# Mutating a minibinder against a RelE/ParE family toxin

Our target was a type II toxin-antitoxin system RelE/ParE family toxin from the Terrabacteria group.

Target sequence: MRRVSFCEEARAEFDEALAFYTAERVSLGEAFVAAVESATQRAQRHPESAPVIRGRVRWMHVERFPFSVFYSLVDDSIRVLAVAHERRRPFYWFSRR

Starting binder: MSQELADKIFSAMLDYLEFIGEKRGEEAMIKAWRLFLRKLGGNPEAEAIRKAFLDVAAEVDEEDLQEFKEKHSSDDSNVKAVFNQ

Backbone model:
Amino acid sequence: MRRVSFCEEARAEFDEALAFYTAERVSLGEAFVAAVESATQRAQRHPESAPVIRGRVRWMHVERFPFSVFYSLVDDSIRVLAVAHERRRPFYWFSRR
Amino acid sequence: MSQELADKIFSAMLDYLEFIGEKRGEEAMIKAWRLFLRKLGGNPEAEAIRKAFLDVAAEVDEEDLQEFKEKHSSDDSNVKAVFNQ
Repeated sequence: MRRVSFCEEARAEFDEALAFYTAERVSLGEAFVAAVESATQRAQRHPESAPVIRGRVRWMHVERFPFSVFYSLVDDSIRVLAVAHERRRPFYWFSRR
Repeated sequence: MSQELADKIFSAMLDYLEFIGEKRGEEAMIKAWRLFLRKLGGNPEAEAIRKAFLDVAAEVDEEDLQEFKEKHSSDDSNVKAVFNQ
């Protein structure tokens, strides 16, 4: 199974969202983690099935949450560039590696 | 089926969002982006991406879409992929 890694900014975004949902309700935080994991697992199984966004970045919706996962394929790995809230400006993560 | 087609249409949608941002401001761009994501529902198929794009454009302003199309002349293969069937 391909390895998944998060860039520093994406890790911070995930951690911040997780903290926000957990403060609302622990089960909501758990659901958010599961939804992000489901998105990354789909990317691991079928990395080329997601639409390409400018260059080599691909997009996966995080089910039931207003978030998207943006990732690239680096060698045999999935590199998550953003865990992006839908209210953020499109492409704000463009320079991330 | 057509990964290349889906990629082209999605890229054209992103160019359209930049056009809307320049013309109507960042709030309008973000609103169009959110609407697109909602209509698409994560469906990666080229036809779903095209439909979501055109539905968003119609909801925003069809004259803007025409202006966008004219600005991105016949040389833009991504934009052509949206409007050629």

Every structure and binding effect here was predicted by computation, not measured in a laboratory.

## F10E

We begin with F10E, which was predicted to reduce binding. In the starting design, our reference, F10 on the binder's first helix lay against target P51, I53 and W59. With glutamate there, no reliable bound structure emerged, probably because a charge is poorly accommodated on so nonpolar a patch. We kept phenylalanine.

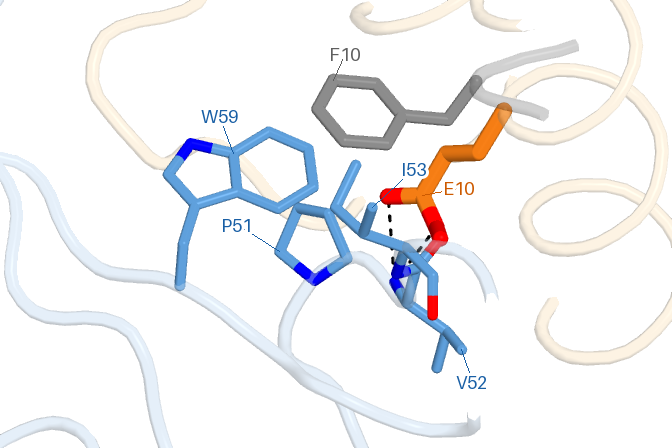
F10E beside target P51, V52, I53 and W59, with the old side chain gray, the new one orange and target residues blue. Dashes in these pictures mark polar contacts in a single prediction; some don't hold up in repeat predictions, and the text doesn't count them.

## W33Y

Given W33Y, the binder was expected to bind less strongly. W33, on the second helix, had rested on target F70 and P90, whereas the variant could not be placed with confidence. Tyrosine is aromatic too, but its smaller ring and polar hydroxyl may have fitted that surface poorly. Tryptophan stayed.

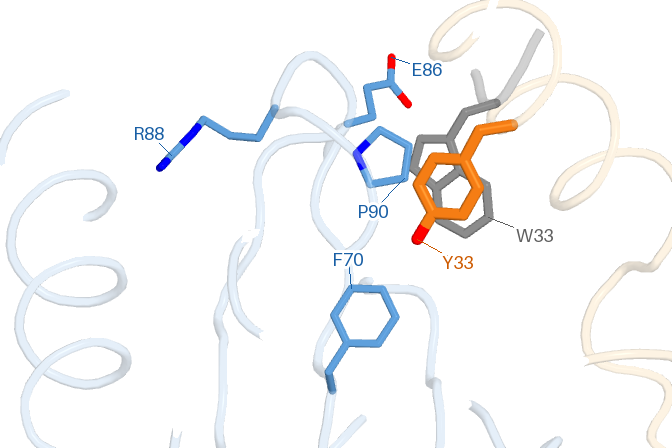
W33Y with target F70, E86, R88 and P90.

## E26M and R34L

The binder with E26M and R34L was a weaker predicted hit than the reference. On the second helix, E26 had formed a salt bridge with target R89, and R34 with target E86, although R34 also sat near the target's positive R87. The variant had no dependable pose. Losing the charge pairing may explain that, but we could not separate the mutations, and dropped both.

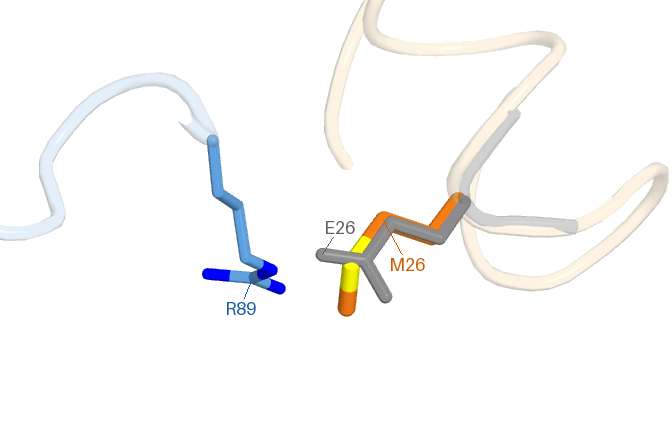
E26M near target R89, with the variant laid onto the earlier design's pose.

## Q3Y and D7S

Q3Y with D7S yielded a binder predicted to grip far more firmly. On the first helix, Q3 had only grazed the target, while Y3 lay against target S49 and A50. Like the aspartate before it, S7 touched target V52 and hydrogen-bonded to its backbone, and it also reached P51. Elsewhere, binder L37 picked up target E86, while binder P44 and I49 lost P51. This comparison alone could not apportion the credit. The pair became our reference.

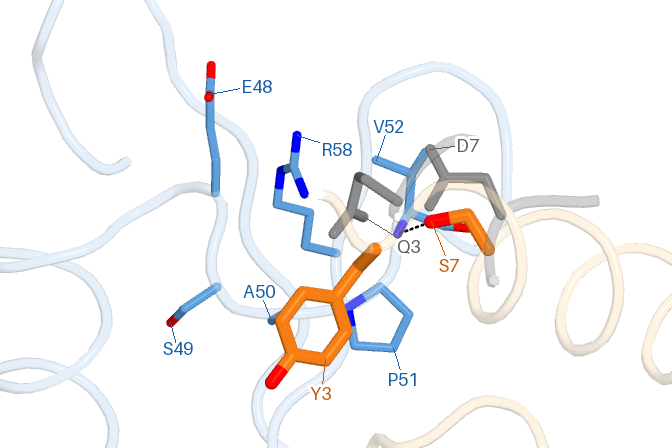
Q3Y and D7S with target E48 through V52, and R58.

## S11T

Next we looked at S11T, and the prediction was essentially unchanged binding. S11, on the first helix, had barely reached target I53 and R54. Threonine hydrogen-bonded to the backbone of target V52 and R54 and leaned on R54. Notice that added contacts need not bring a predicted gain. We kept serine.

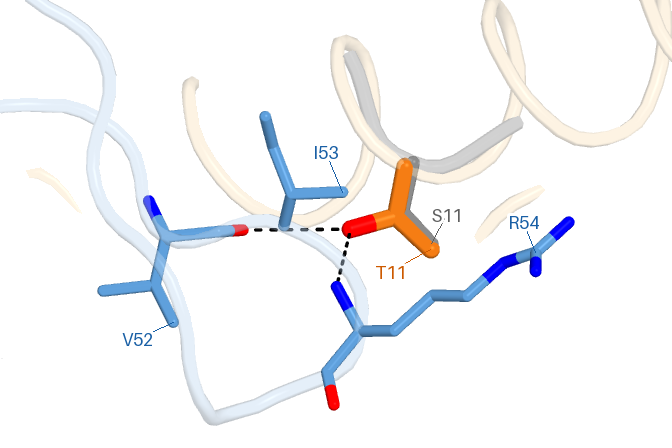
S11T with target V52, I53 and R54.

## Y3Q

With Y3Q, a return to the original residue, the binder was expected to bind more strongly. Tyrosine had lain on target S49 and A50; glutamine kept S49 and hydrogen-bonded to the A50 backbone, which plausibly suited this loop better.

This variant became the reference. It differed from the start only by D7S, so the earlier large gain belonged to serine. Perhaps a small, neutral side chain satisfied the target backbone without the cost of shielding a charge from water.

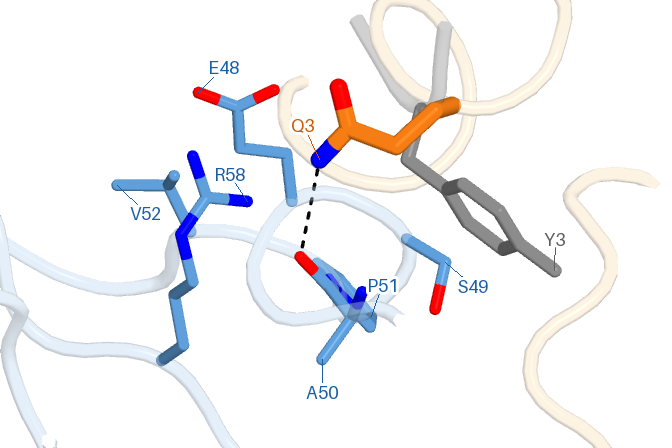
Y3Q with target E48 through V52, and R58.

## L14M

The L14M binder was a stronger predicted hit than the reference. Leucine, on the first helix, had touched target I53, R54 and F91; methionine kept the nonpolar I53 and F91. Nearby, binder S11 gained hydrogen bonds to the backbone of target V52 and I53, while binder R38 lost a salt bridge to target E86. The helix may have settled better against the loop, though the contacts left the cause open. We carried M14 forward.

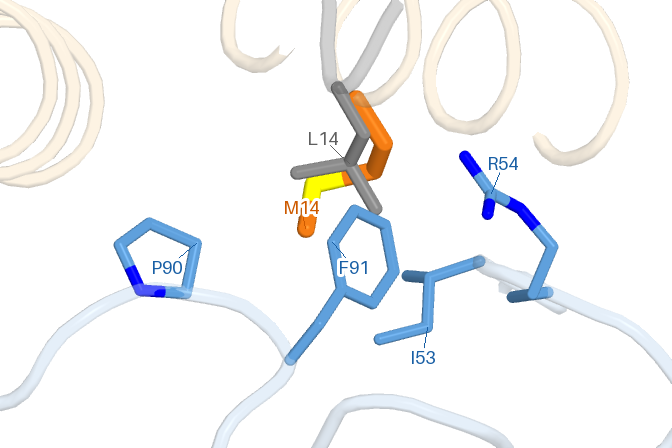
L14M with target I53, R54, P90 and F91.

## L37I

L37I gave a binder that, in the model, held the target less firmly. Both side chains, on the second helix, touched target W59, and the variant even regained the bridge from binder R38 to target E86. The contacts did not explain the loss, though isoleucine's branching near the backbone might have suited the helix less well. Leucine stayed.

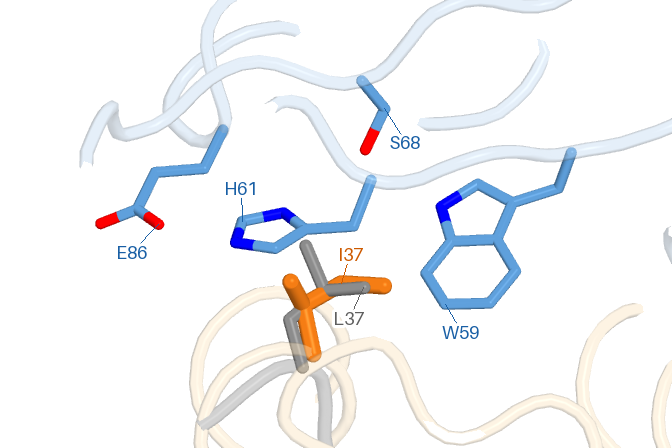
L37I with target W59, H61, S68 and E86.

## I30V

For I30V, the predicted call was no real change in binding. I30, on the second helix, had stretched along target R87, R88 and R89, while the shorter valine reached only R87. Binder R38 again paired with target E86. The full reach of isoleucine seemed dispensable, but with nothing gained, we left it in place.

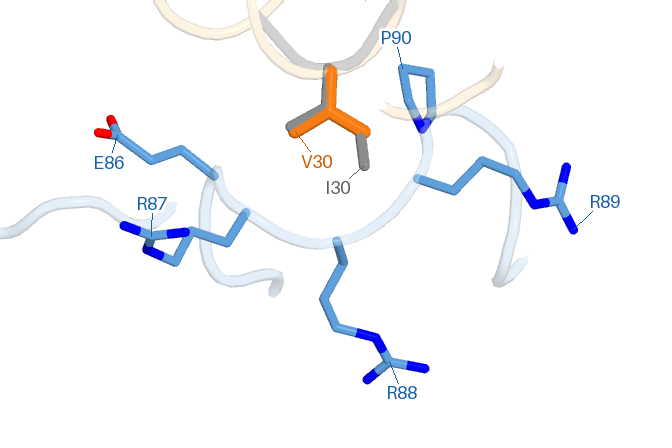
I30V with target E86 through P90.

## M14V

Edited by M14V, the binder was expected to bind about as strongly. Valine kept methionine's contacts with target I53 and F91 and added F94. Binder L17 shifted from target P90 to F91, which binder W33 also reached. So methionine's advantage over leucine was probably not a matter of length or sulfur, since valine did as well. The reference kept M14.

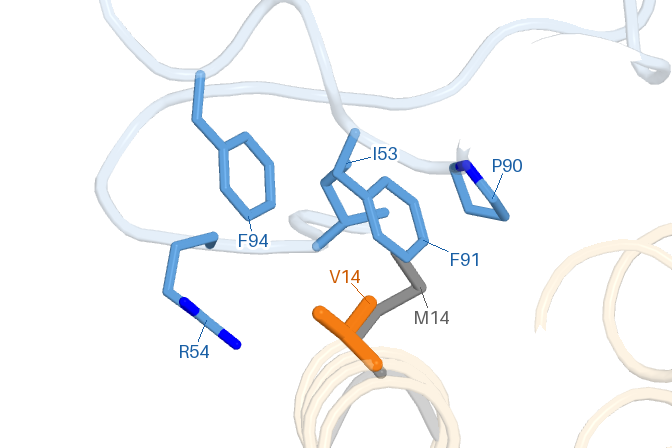
M14V with target I53, R54, P90, F91 and F94.

## E18D and L37Q

The binder carrying E18D and L37Q was a weaker predicted hit. On the first helix, D18 preserved glutamate's salt bridge to target R54 but lost F91. Q37 abandoned target W59 and hydrogen-bonded to the E86 backbone. Binder W33 also lost target F70, and binder S11 its bond to V52. New polar contacts apparently did not repay the lost packing, though neither mutation could be blamed alone. We took neither.

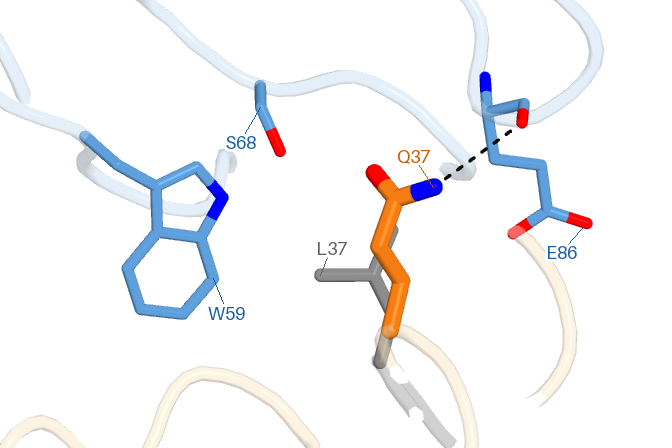
L37Q with target W59, S68 and E86.

## M29E and L65I

M29E with L65I yielded a binder predicted to grip about as firmly as the reference. M29, on the second helix, had rested on target R89 and P90; glutamate kept P90 and formed a salt bridge with R89, perhaps an even trade. Position 65, on the fourth helix, had no lasting target contact either way. Neither mutation was kept.

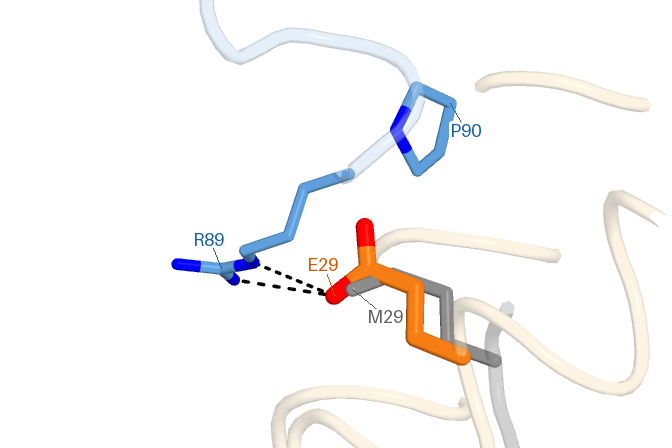
M29E with target R89 and P90.

## F10Y and M14L

We then looked at F10Y with M14L, predicted to reduce binding. Y10 retained contact with target P51, I53 and W59 and added a hydrogen bond to W59, while L14 again touched R54 alongside I53 and F91. Binder Q3 gained backbone hydrogen bonds, but binder S7 lost its packing on target V52, and S11 its bond there. Leucine had already done less well than methionine, so we could not pin this on tyrosine. The reference stood.

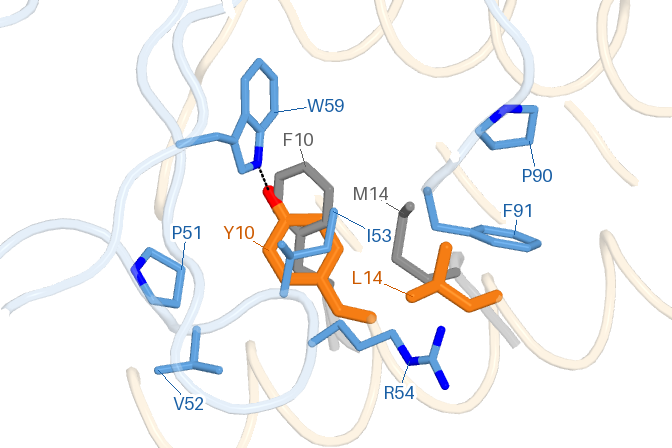
F10Y and M14L with target P51 through R54, W59, P90 and F91.

## P44R

With P44R, the binder was expected to bind about as strongly. P44, in a binder loop, had only brushed target P51. Arginine spread over target A50, P51, W59 and M60 and hydrogen-bonded to S49, but it also approached target R42. Repulsion between those positive charges may have offset the new contacts. Proline stayed.

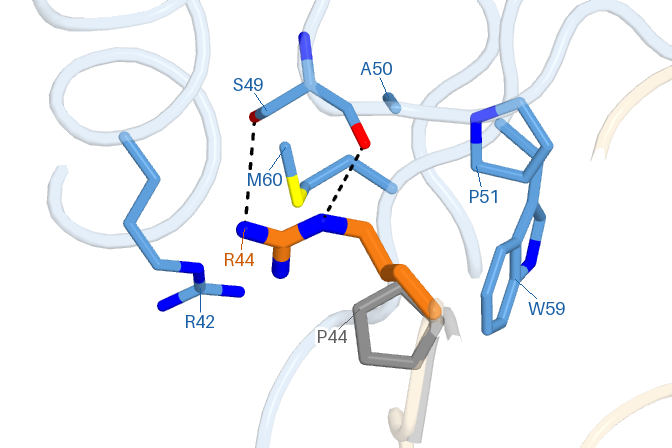
P44R with target R42, S49, A50, P51, W59 and M60.

## S11L

The S11L binder was a weaker predicted hit than the reference. Serine had hydrogen-bonded to the backbone of target V52 and I53; leucine merely leaned on I53. Binder D15 also lost its salt bridge with target R54. Since threonine had been tolerated, this spot likely favored a small side chain with a hydroxyl. We kept serine.

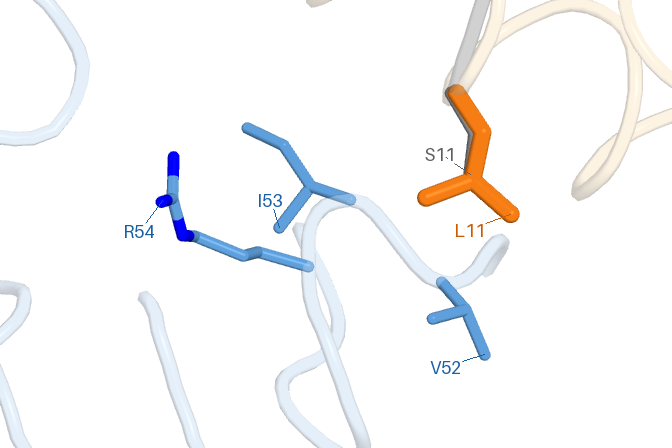
S11L with target V52, I53 and R54.

## F10Y and I49L

F10Y with I49L gave a binder predicted to grip far less firmly. F10 had covered target P51, I53 and W59, and I49, on the third helix, had also touched P51. No trustworthy complex emerged. Changing both neighbors of that proline may have spoiled the fit, but their separate effects were unknown. We dropped both.

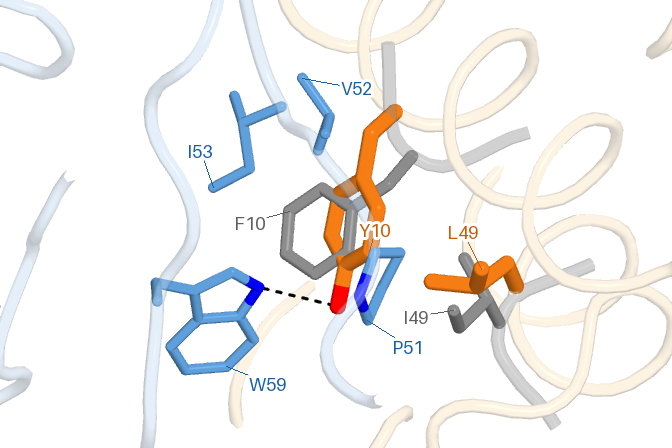
F10Y and I49L with target P51, V52, I53 and W59.

## What this target wants from a binder

The best design carried just D7S and L14M. It had a confidently modelled interface and far better predicted binding than the start.

Its sequence: MSQELASKIFSAMMDYLEFIGEKRGEEAMIKAWRLFLRKLGGNPEAEAIRKAFLDVAAEVDEEDLQEFKEKHSSDDSNVKAVFNQ

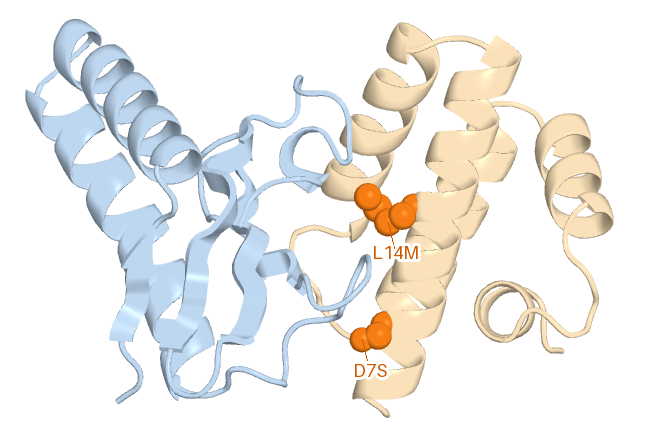
The whole final complex, with the target pale blue, the binder pale orange and side chains that differ from the start as orange spheres.

Along the target loop from S49 to R54, the predictions favored neutral, polar binder side chains able to hydrogen-bond to backbone: glutamine at 3, serine at 7, and serine or threonine at 11.

Beside these, they favored closely fitted nonpolar residues. Binder F10 covered target P51, I53 and W59, binder W33 met F70 and P90, and binder L37 met W59, as did the untested L40. At binder position 14, facing target I53 and F91, methionine was preferred to leucine, and valine matched it.

Opposite charges completed the modelled interface, with binder D15 and E18 at target R54, and binder R34 at target E86, though none was tested alone. Binder positions 29, 30 and 44 tolerated the changes tried, without gain.

The predictions argued against a charge at binder positions 7 or 10, tyrosine at 3 or 33, leucine at 11, isoleucine at 37, and making 26 and 34 nonpolar together. Tyrosine at 10 and glutamine at 37 also fared poorly, but only alongside other mutations. Above all, they favored chemistry matched to each patch over simply adding contacts.